A tryptophan sits in a loop just ahead of the acidic tail of the target, a MafI family immunity protein from Pseudomonadota. The binder is an antibody Fv, with its heavy chain (HC) and light chain (LC) each numbered sequentially. Nothing here has been assayed: every structure and every effect on binding is a model's prediction.

Target sequence: MDTLTRDEVFEIVGELDDAILLDLIATGATYGELLEACTWLSSDDAMGEILEHPPQGRVAELCDILSRMDWPDERD

Starting design: VH: QVQLVQSGAEVKKPGASVKVSCKAFGYGSTSGFMHWVRQAPGQGLEWVGWINPLFGTTNYAQKFQGRVTMTRDTSISTAYMELSRLRSDDTAVYYCARLPPPPFGLDIWGQGTMVTVSS VL: DIQMTQSPSSVSASVGDRVTIACRASESVDDNLNWYQQRPGKAPQLLIYAASNLHSGVPSRFSGSGSGTDFTLTINSLQPEDFATYYCQQLSSSPFTFGGGTKLEIK

Here is the predicted structure of the unmutated complex.
Amino acid sequence: MDTLTRDEVFEIVGELDDAILLDLIATGATYGELLEACTWLSSDDAMGEILEHPPQGRVAELCDILSRMDWPDERD
Amino acid sequence: QVQLVQSGAEVKKPGASVKVSCKAFGYGSTSGFMHWVRQAPGQGLEWVGWINPLFGTTNYAQKFQGRVTMTRDTSISTAYMELSRLRSDDTAVYYCARLPPPPFGLDIWGQGTMVTVSS
Amino acid sequence: DIQMTQSPSSVSASVGDRVTIACRASESVDDNLNWYQQRPGKAPQLLIYAASNLHSGVPSRFSGSGSGTDFTLTINSLQPEDFATYYCQQLSSSPFTFGGGTKLEIK
Repeated sequence: MDTLTRDEVFEIVGELDDAILLDLIATGATYGELLEACTWLSSDDAMGEILEHPPQGRVAELCDILSRMDWPDERD
Repeated sequence: QVQLVQSGAEVKKPGASVKVSCKAFGYGSTSGFMHWVRQAPGQGLEWVGWINPLFGTTNYAQKFQGRVTMTRDTSISTAYMELSRLRSDDTAVYYCARLPPPPFGLDIWGQGTMVTVSS
Repeated sequence: DIQMTQSPSSVSASVGDRVTIACRASESVDDNLNWYQQRPGKAPQLLIYAASNLHSGVPSRFSGSGSGTDFTLTINSLQPEDFATYYCQQLSSSPFTFGGGTKLEIK
């Protein structure tokens, strides 16, 4: 069973608060699922895409956990 | 519609460095991960690495570790790839390409930047 | 690293033919396998993602199949514009390696 490790989380999202890190690992999600969650949260037009193709299962859970972070400001 | 526009061709001597830019245009211009892929003349595609433009985190193929640096400037929607200590076998077209949510594949590619390393 | 092996390295075929290109992964990539078309002098273009899903705008004569380690790209009723090199790529784990390519030449 290939689940997230601390090093894999750091690779994708960088340094995190320990509580958020532990919550991510506790989901049992994979590297690919975390990668996908990050692509959803980095989109500046995600509302339209979420309504049409919402993330499911662990990806959605990861999105919820990651939304608790202070995300960098993003502008077009 | 998203479009990726890369900087122009470069001619370098061995030992020099090159920095290629990739500017994103359109909705979701910083969405997803930016990948870099190269192709030597007459050869196949070779994955170099990716950058998450939101966090600035990176992942490089082992053969480029220590020589490649990927960065971004989110204020101008631009990703960069710098390759140092150039050798003649670094001569290639370098592409940037976007990895979005669905479809989970490199769906938008830059036009490519030819980097020629000649002695 | 997951190695991706394509076969054949080149193929010659006539307009109207059915062409099949194989891609084999050194370990399972589940269905995280994409196919790209590259015409001479152009950037690659995504054809198939997740082994079998056609990317938007790709003609229905293209199809992908397989899972795990063995994958195929099929072109039914080959057209002159299909002259190109085709690459597979796995997105299961980093590094996200490509196959060596298959050059399709039209007789």

Does mutating HC Pro100 to Glu and HC Asp107 to Leu make the binder hold more tightly or more loosely than the starting design? Neither; it is predicted to bind about as well. Both positions are in CDR-H3, but neither design can be placed reliably on the target, so there are no contacts to compare. The starting design remains the current lead.

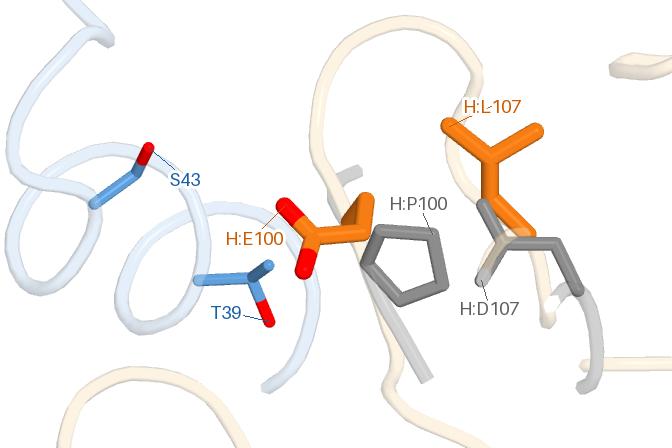
HC Pro100 to Glu and HC Asp107 to Leu near target Thr39 and Ser43, with old side chains gray, new ones orange and target residues blue. The close-ups each come from a single predicted structure, whose polar contacts are dashed; the text follows the consensus of the predictions, so the two can differ.

Would HC Leu54 to Lys compromise the binder's hold? Unlikely; the predicted hold stays about the same. Trading a hydrophobic side chain for a positive charge in CDR-H2 leaves the pose uncertain, and the mutant is set aside.

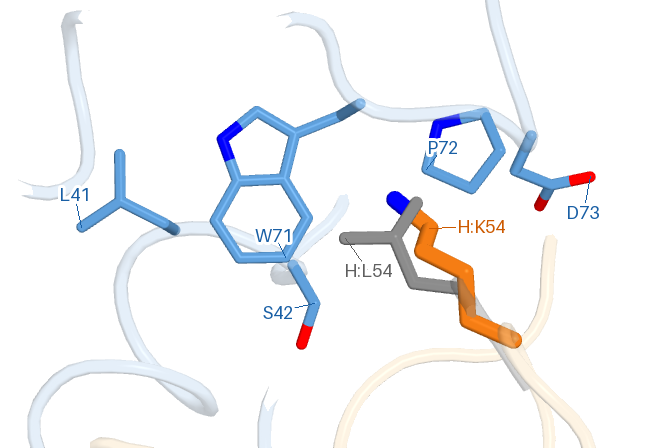
HC Leu54 to Lys, with target Leu41, Ser42, Trp71, Pro72 and Asp73.

Up, down or flat: how does HC Thr58 to Asn affect binding? Flat, by prediction. One small polar residue replaces another in CDR-H2, no dependable pose emerges, and the current lead stands.

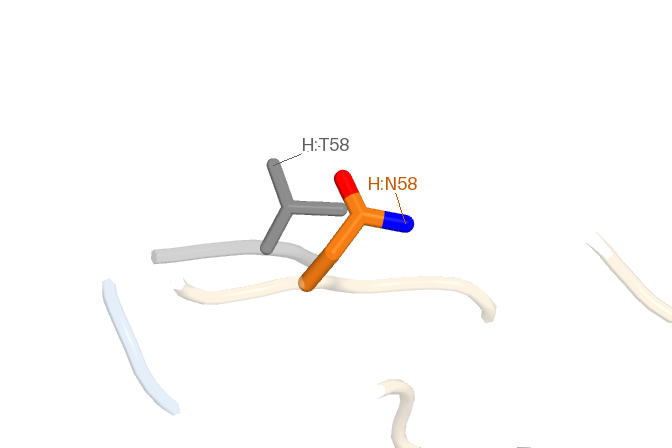
HC Thr58 to Asn, with no target residue near enough to draw.

What does HC Thr30 to Gln do to affinity? Nothing meaningful; computed affinity holds steady. Glutamine gives CDR-H1 a longer reach for hydrogen bonds, yet the binder's placement stays unresolved. Threonine is retained.

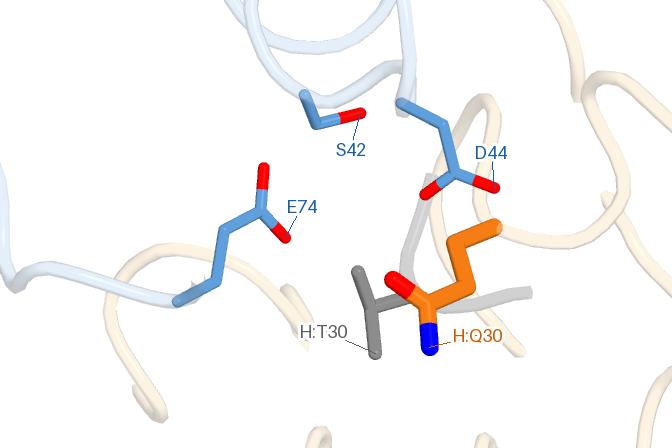
HC Thr30 to Gln, with target Ser42, Asp44 and Glu74.

What is the effect of HC Leu54 to Phe? There is no discernible effect on predicted affinity. An aromatic ring does no more than lysine did to settle this design on the target, and it is not kept.

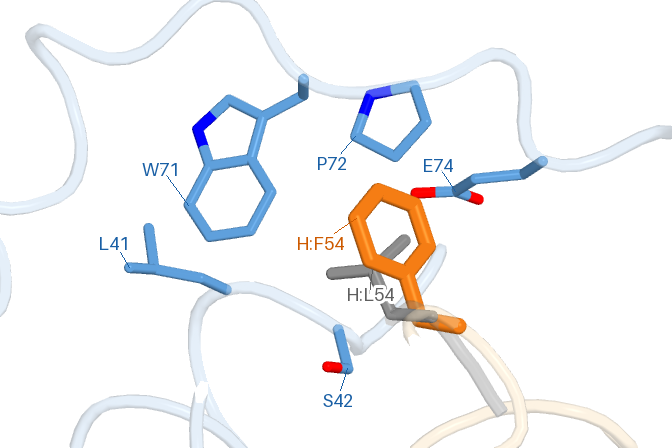
HC Leu54 to Phe, with target Leu41, Ser42, Trp71, Pro72 and Glu74.

If the budget covers only mutants that improve binding, does HC Gly56 to Arg qualify? It does; predicted binding rises sharply. The binder now takes a well-defined pose, in which this CDR-H2 arginine grazes target Pro72, Asp73 and Glu74. A positive charge plausibly suits that acidic tail, and replacing a flexible glycine may also steady the loop, since such light contacts hardly explain so large a gain. This mutant becomes the current lead.

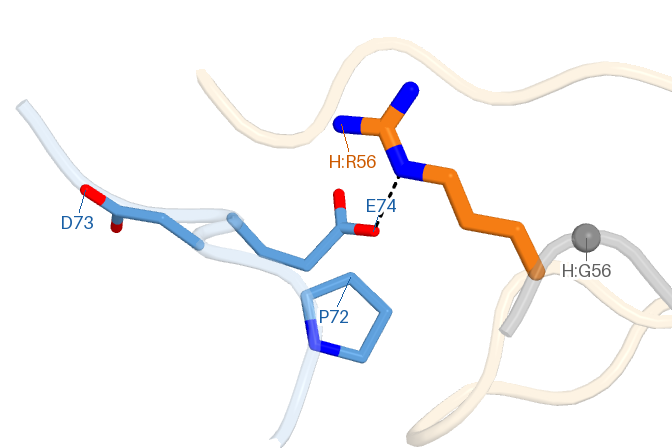
HC Gly56 to Arg, with target Pro72, Asp73 and Glu74.

With HC Arg56 in place, does HC Leu54 to Lys bind more tightly or more loosely than the current lead? More tightly, the model predicts. Leucine lies against target Cys38, Leu41, Ser42 and Trp71. Lysine gives up Cys38, keeps the others and reaches Glu74, so its carbon chain probably stands in for leucine while its charged tip complements the tail.

The pose also shifts. HC Phe33 meets target Thr39, HC Phe55 leaves target Leu66 and gains Ser42, and HC Pro53 loses its contact with that serine. HC Asn52 moves its hydrogen bond from the backbone of target Ile12 to Ser42. The lysine is carried forward, and it shows that a mutation that is neutral in one background can help in another.

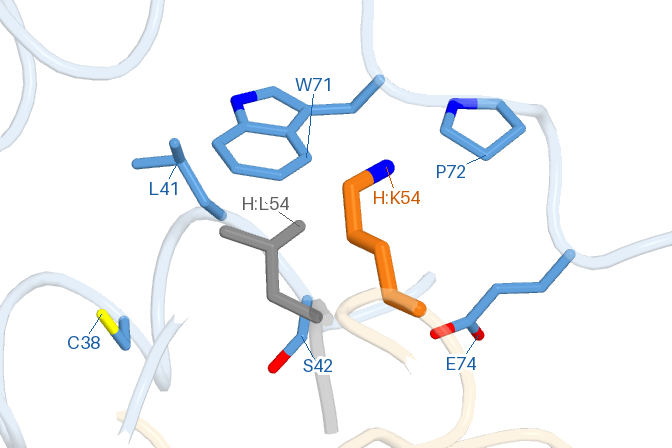
HC Leu54 to Lys, with target Cys38, Leu41, Ser42, Trp71 and Glu74.

Would HC Gly32 to Leu together with HC Pro101 to Leu compromise the hold? Yes, it is expected to weaken. The CDR-H1 glycine skims target Ser42 and Glu74, while the CDR-H3 proline rests on Thr39, Trp40 and Ser43. In the mutant the binder moves, putting HC Leu32 against target Ile50 and HC Leu101 against target Glu36, Met47 and Leu51.

HC Asn52 swings its hydrogen bond back to target Ile12, HC Phe33 loses target Thr39, and HC Lys54 loses target Trp71. New packing, such as HC Trp50 on target Leu35, apparently does not compensate. The leucines may be too bulky for the previous fit, though neither can be blamed alone. Both are dropped.

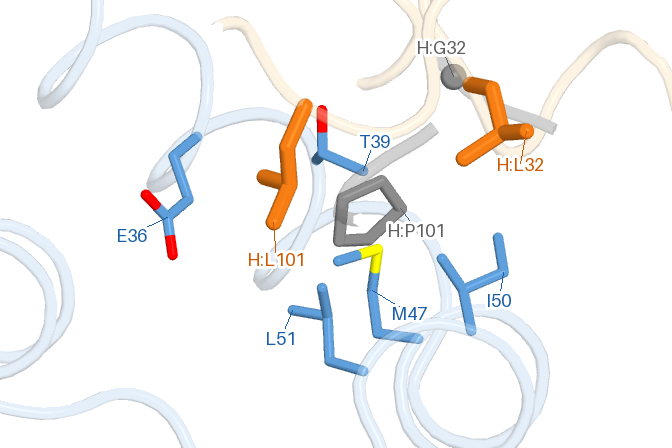
HC Gly32 to Leu and HC Pro101 to Leu, with the old binder laid onto the new pose, near target Glu36, Thr39, Met47, Ile50 and Leu51.

Does HC Phe55 to Ala send binding up, send it down or leave it flat? Far down, by prediction. This CDR-H2 ring nestles among target Val13, Cys38, Ser42 and Trp71, a largely nonpolar patch assembled from distant parts of the chain. Alanine's methyl group presumably cannot span it, and the mutant has no reliable pose. Phenylalanine stays.

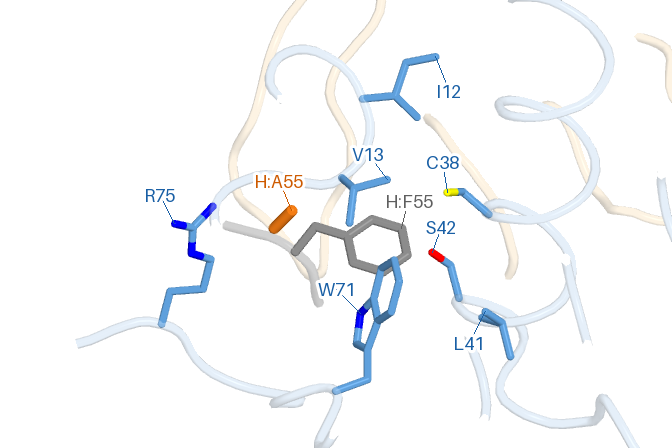
HC Phe55 to Ala, with target residues including Val13, Cys38, Leu41, Ser42 and Trp71.

What does LC Asn32 to Asp do to affinity? Very little; modelled affinity holds steady. Either residue at this CDR-L1 position only brushes target Gly32, so the new charge probably has little to interact with. The current lead is unchanged.

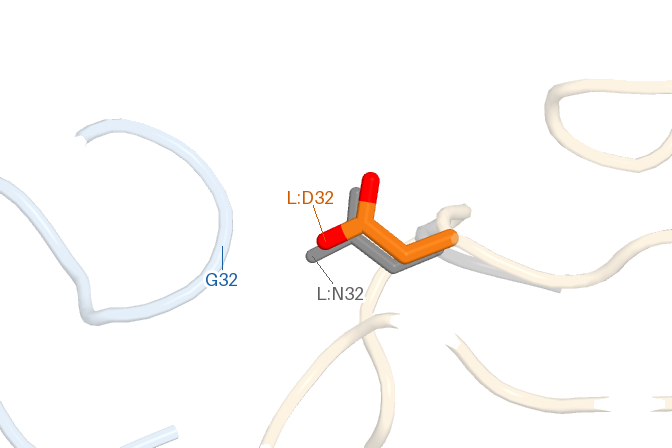
LC Asn32 to Asp, with target Gly32.

How does affinity respond to HC Phe33 to Gly? Predicted affinity decreases steeply. This CDR-H1 ring covers Leu35, Cys38 and Thr39 along one face of a target helix. Removing the side chain likely leaves a gap there and may loosen the loop as well. The binder can no longer be placed with confidence, and the mutation is discarded.

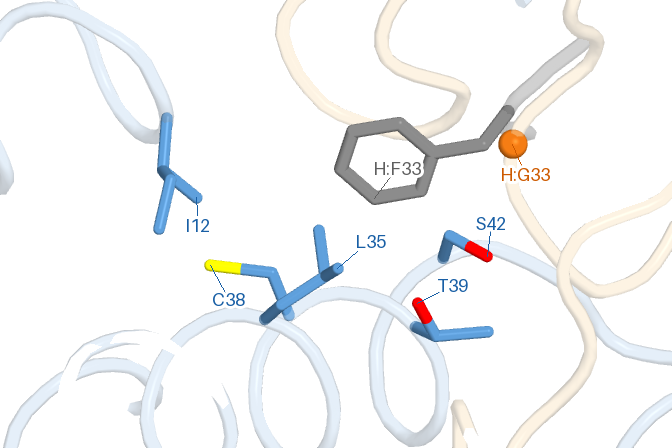
HC Phe33 to Gly, with target Ile12, Leu35, Cys38, Thr39 and Ser42.

Does HC Lys54 to His, paired with LC Ser92 to Trp, qualify as an improvement worth paying for? It does not; computed binding falls a long way. Histidine keeps target Leu41, Ser42 and Trp71 but loses Glu74. In CDR-L3, serine lightly contacts target Tyr31 and Gly32, whereas tryptophan leans on Thr30. Elsewhere, HC Phe55 parts from target Ser42 and HC Pro102 from target His53. A shorter, mostly neutral histidine may suit the acidic tail less well, or the large tryptophan may disturb the fit; this mutant cannot separate the two. Neither is kept.

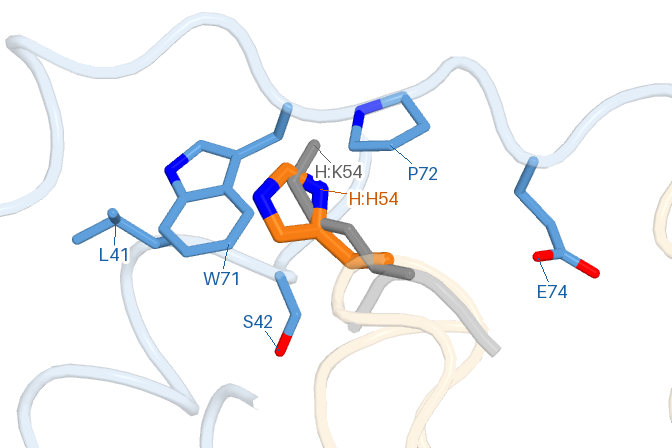
HC Lys54 to His, with target Leu41, Ser42, Trp71, Pro72 and Glu74.

Is the HC Leu99 to Met mutant a tighter or a looser binder than the current lead? Looser, according to the prediction. This CDR-H3 leucine touches both Leu35 and Thr39 of the target, while methionine keeps only Leu35. Both are hydrophobic, so leucine's branched shape seems to matter, and it stays.

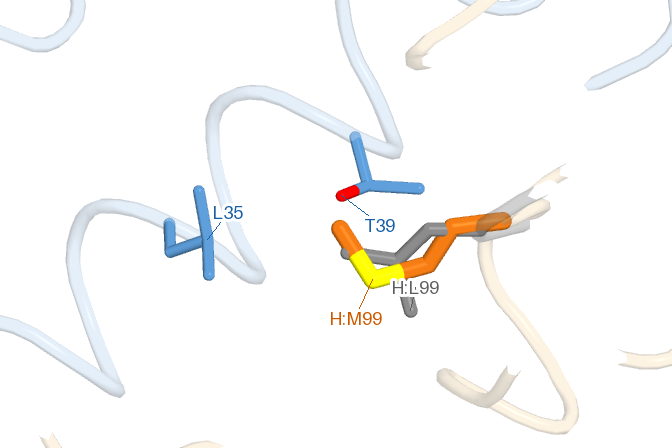
HC Leu99 to Met, with target Leu35 and Thr39.

Would HC Pro100 to Ser together with HC Pro102 to Tyr compromise the hold? Unlikely; it is expected to tighten. Like the proline before it, the serine only grazes target Thr39, and the tyrosine lies against the same target residues as its predecessor: Trp40, Glu49 and His53. The contacts change elsewhere. HC Arg98 gains a salt bridge to target Asp45 and HC Phe55 reaches target Leu41, while HC Phe104 leaves target Thr39.

Tyrosine may offer its aromatic neighbours a broader surface, or shedding two prolines may let CDR-H3 settle differently. The credit belongs to the pair, and both enter the current lead.

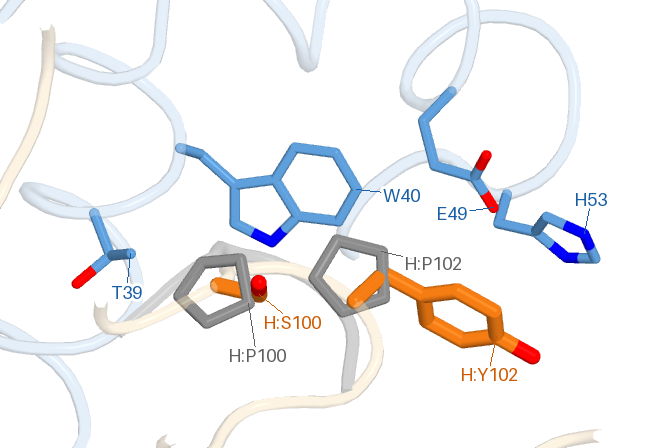
HC Pro100 to Ser and HC Pro102 to Tyr, with target Thr39, Trp40, Glu49 and His53.

Up, down or flat: where does binding go with HC Ser100 to Glu and LC Ser52 to Thr? Flat, in the model. The HC serine has only a glancing contact with target Thr39, and glutamate puts a negative charge near target Asp45. That could repel, yet the pair shows no clear cost. The CDR-L2 position makes no consistent contact with the target before or after. The current lead stands.

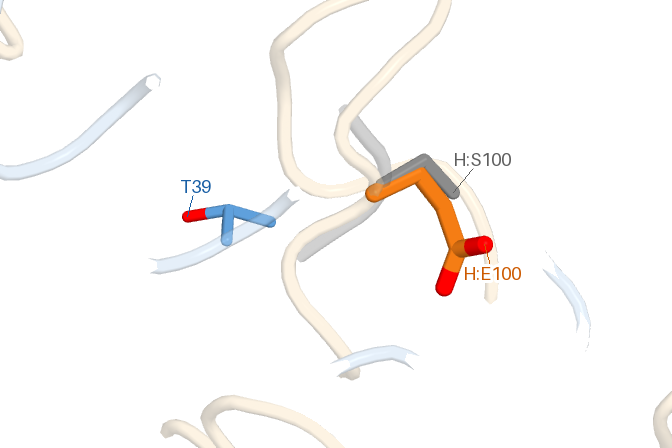
HC Ser100 to Glu, with target Thr39.

The best design overall carries HC Leu54 to Lys, HC Gly56 to Arg, HC Pro100 to Ser and HC Pro102 to Tyr. It is predicted to bind far better than the starting design, through a confidently modelled interface.

Final design: VH: QVQLVQSGAEVKKPGASVKVSCKAFGYGSTSGFMHWVRQAPGQGLEWVGWINPKFRTTNYAQKFQGRVTMTRDTSISTAYMELSRLRSDDTAVYYCARLSPYPFGLDIWGQGTMVTVSS VL: DIQMTQSPSSVSASVGDRVTIACRASESVDDNLNWYQQRPGKAPQLLIYAASNLHSGVPSRFSGSGSGTDFTLTINSLQPEDFATYYCQQLSSSPFTFGGGTKLEIK

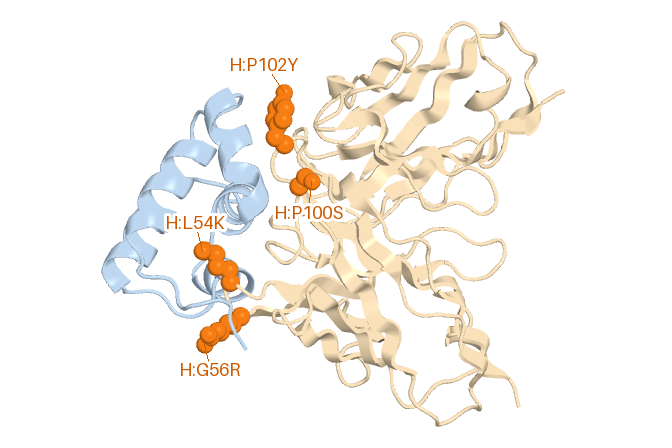
The whole final complex, with the target pale blue, the binder pale orange and the side chains that differ from the start as orange spheres.

Against this target, the predictions favor a hydrophobic heavy-chain core with positive charges at its edges. The core needs aromatic rings at HC 33 and HC 55, covering target Ile12, Val13, Trp71 and the helical face from Leu35 to Ser42, with a branched leucine at HC 99. Beside it, HC Pro101 and HC Tyr102 rest on target Trp40, although the tyrosine's benefit is seen only alongside the loss of HC Pro100.

Long, positively charged side chains are favored toward the acidic tail, where HC Lys54 reaches target Glu74 and HC Arg56 hydrogen-bonds to the backbone of target Asp73. Elsewhere in the final model, HC Arg98 pairs with target Asp45, and HC Asn52, Thr57 and Asn59 hydrogen-bond to target Ser42, the Ile12 backbone and Glu11, respectively. The light chain makes a smaller share of the contacts.

The predictions argue against stripping either phenylalanine of its ring or exchanging HC Leu99 for methionine. They also disfavor two combinations, judged only as pairs: leucines at HC 32 and HC 101, and histidine at HC 54 with tryptophan at LC 92.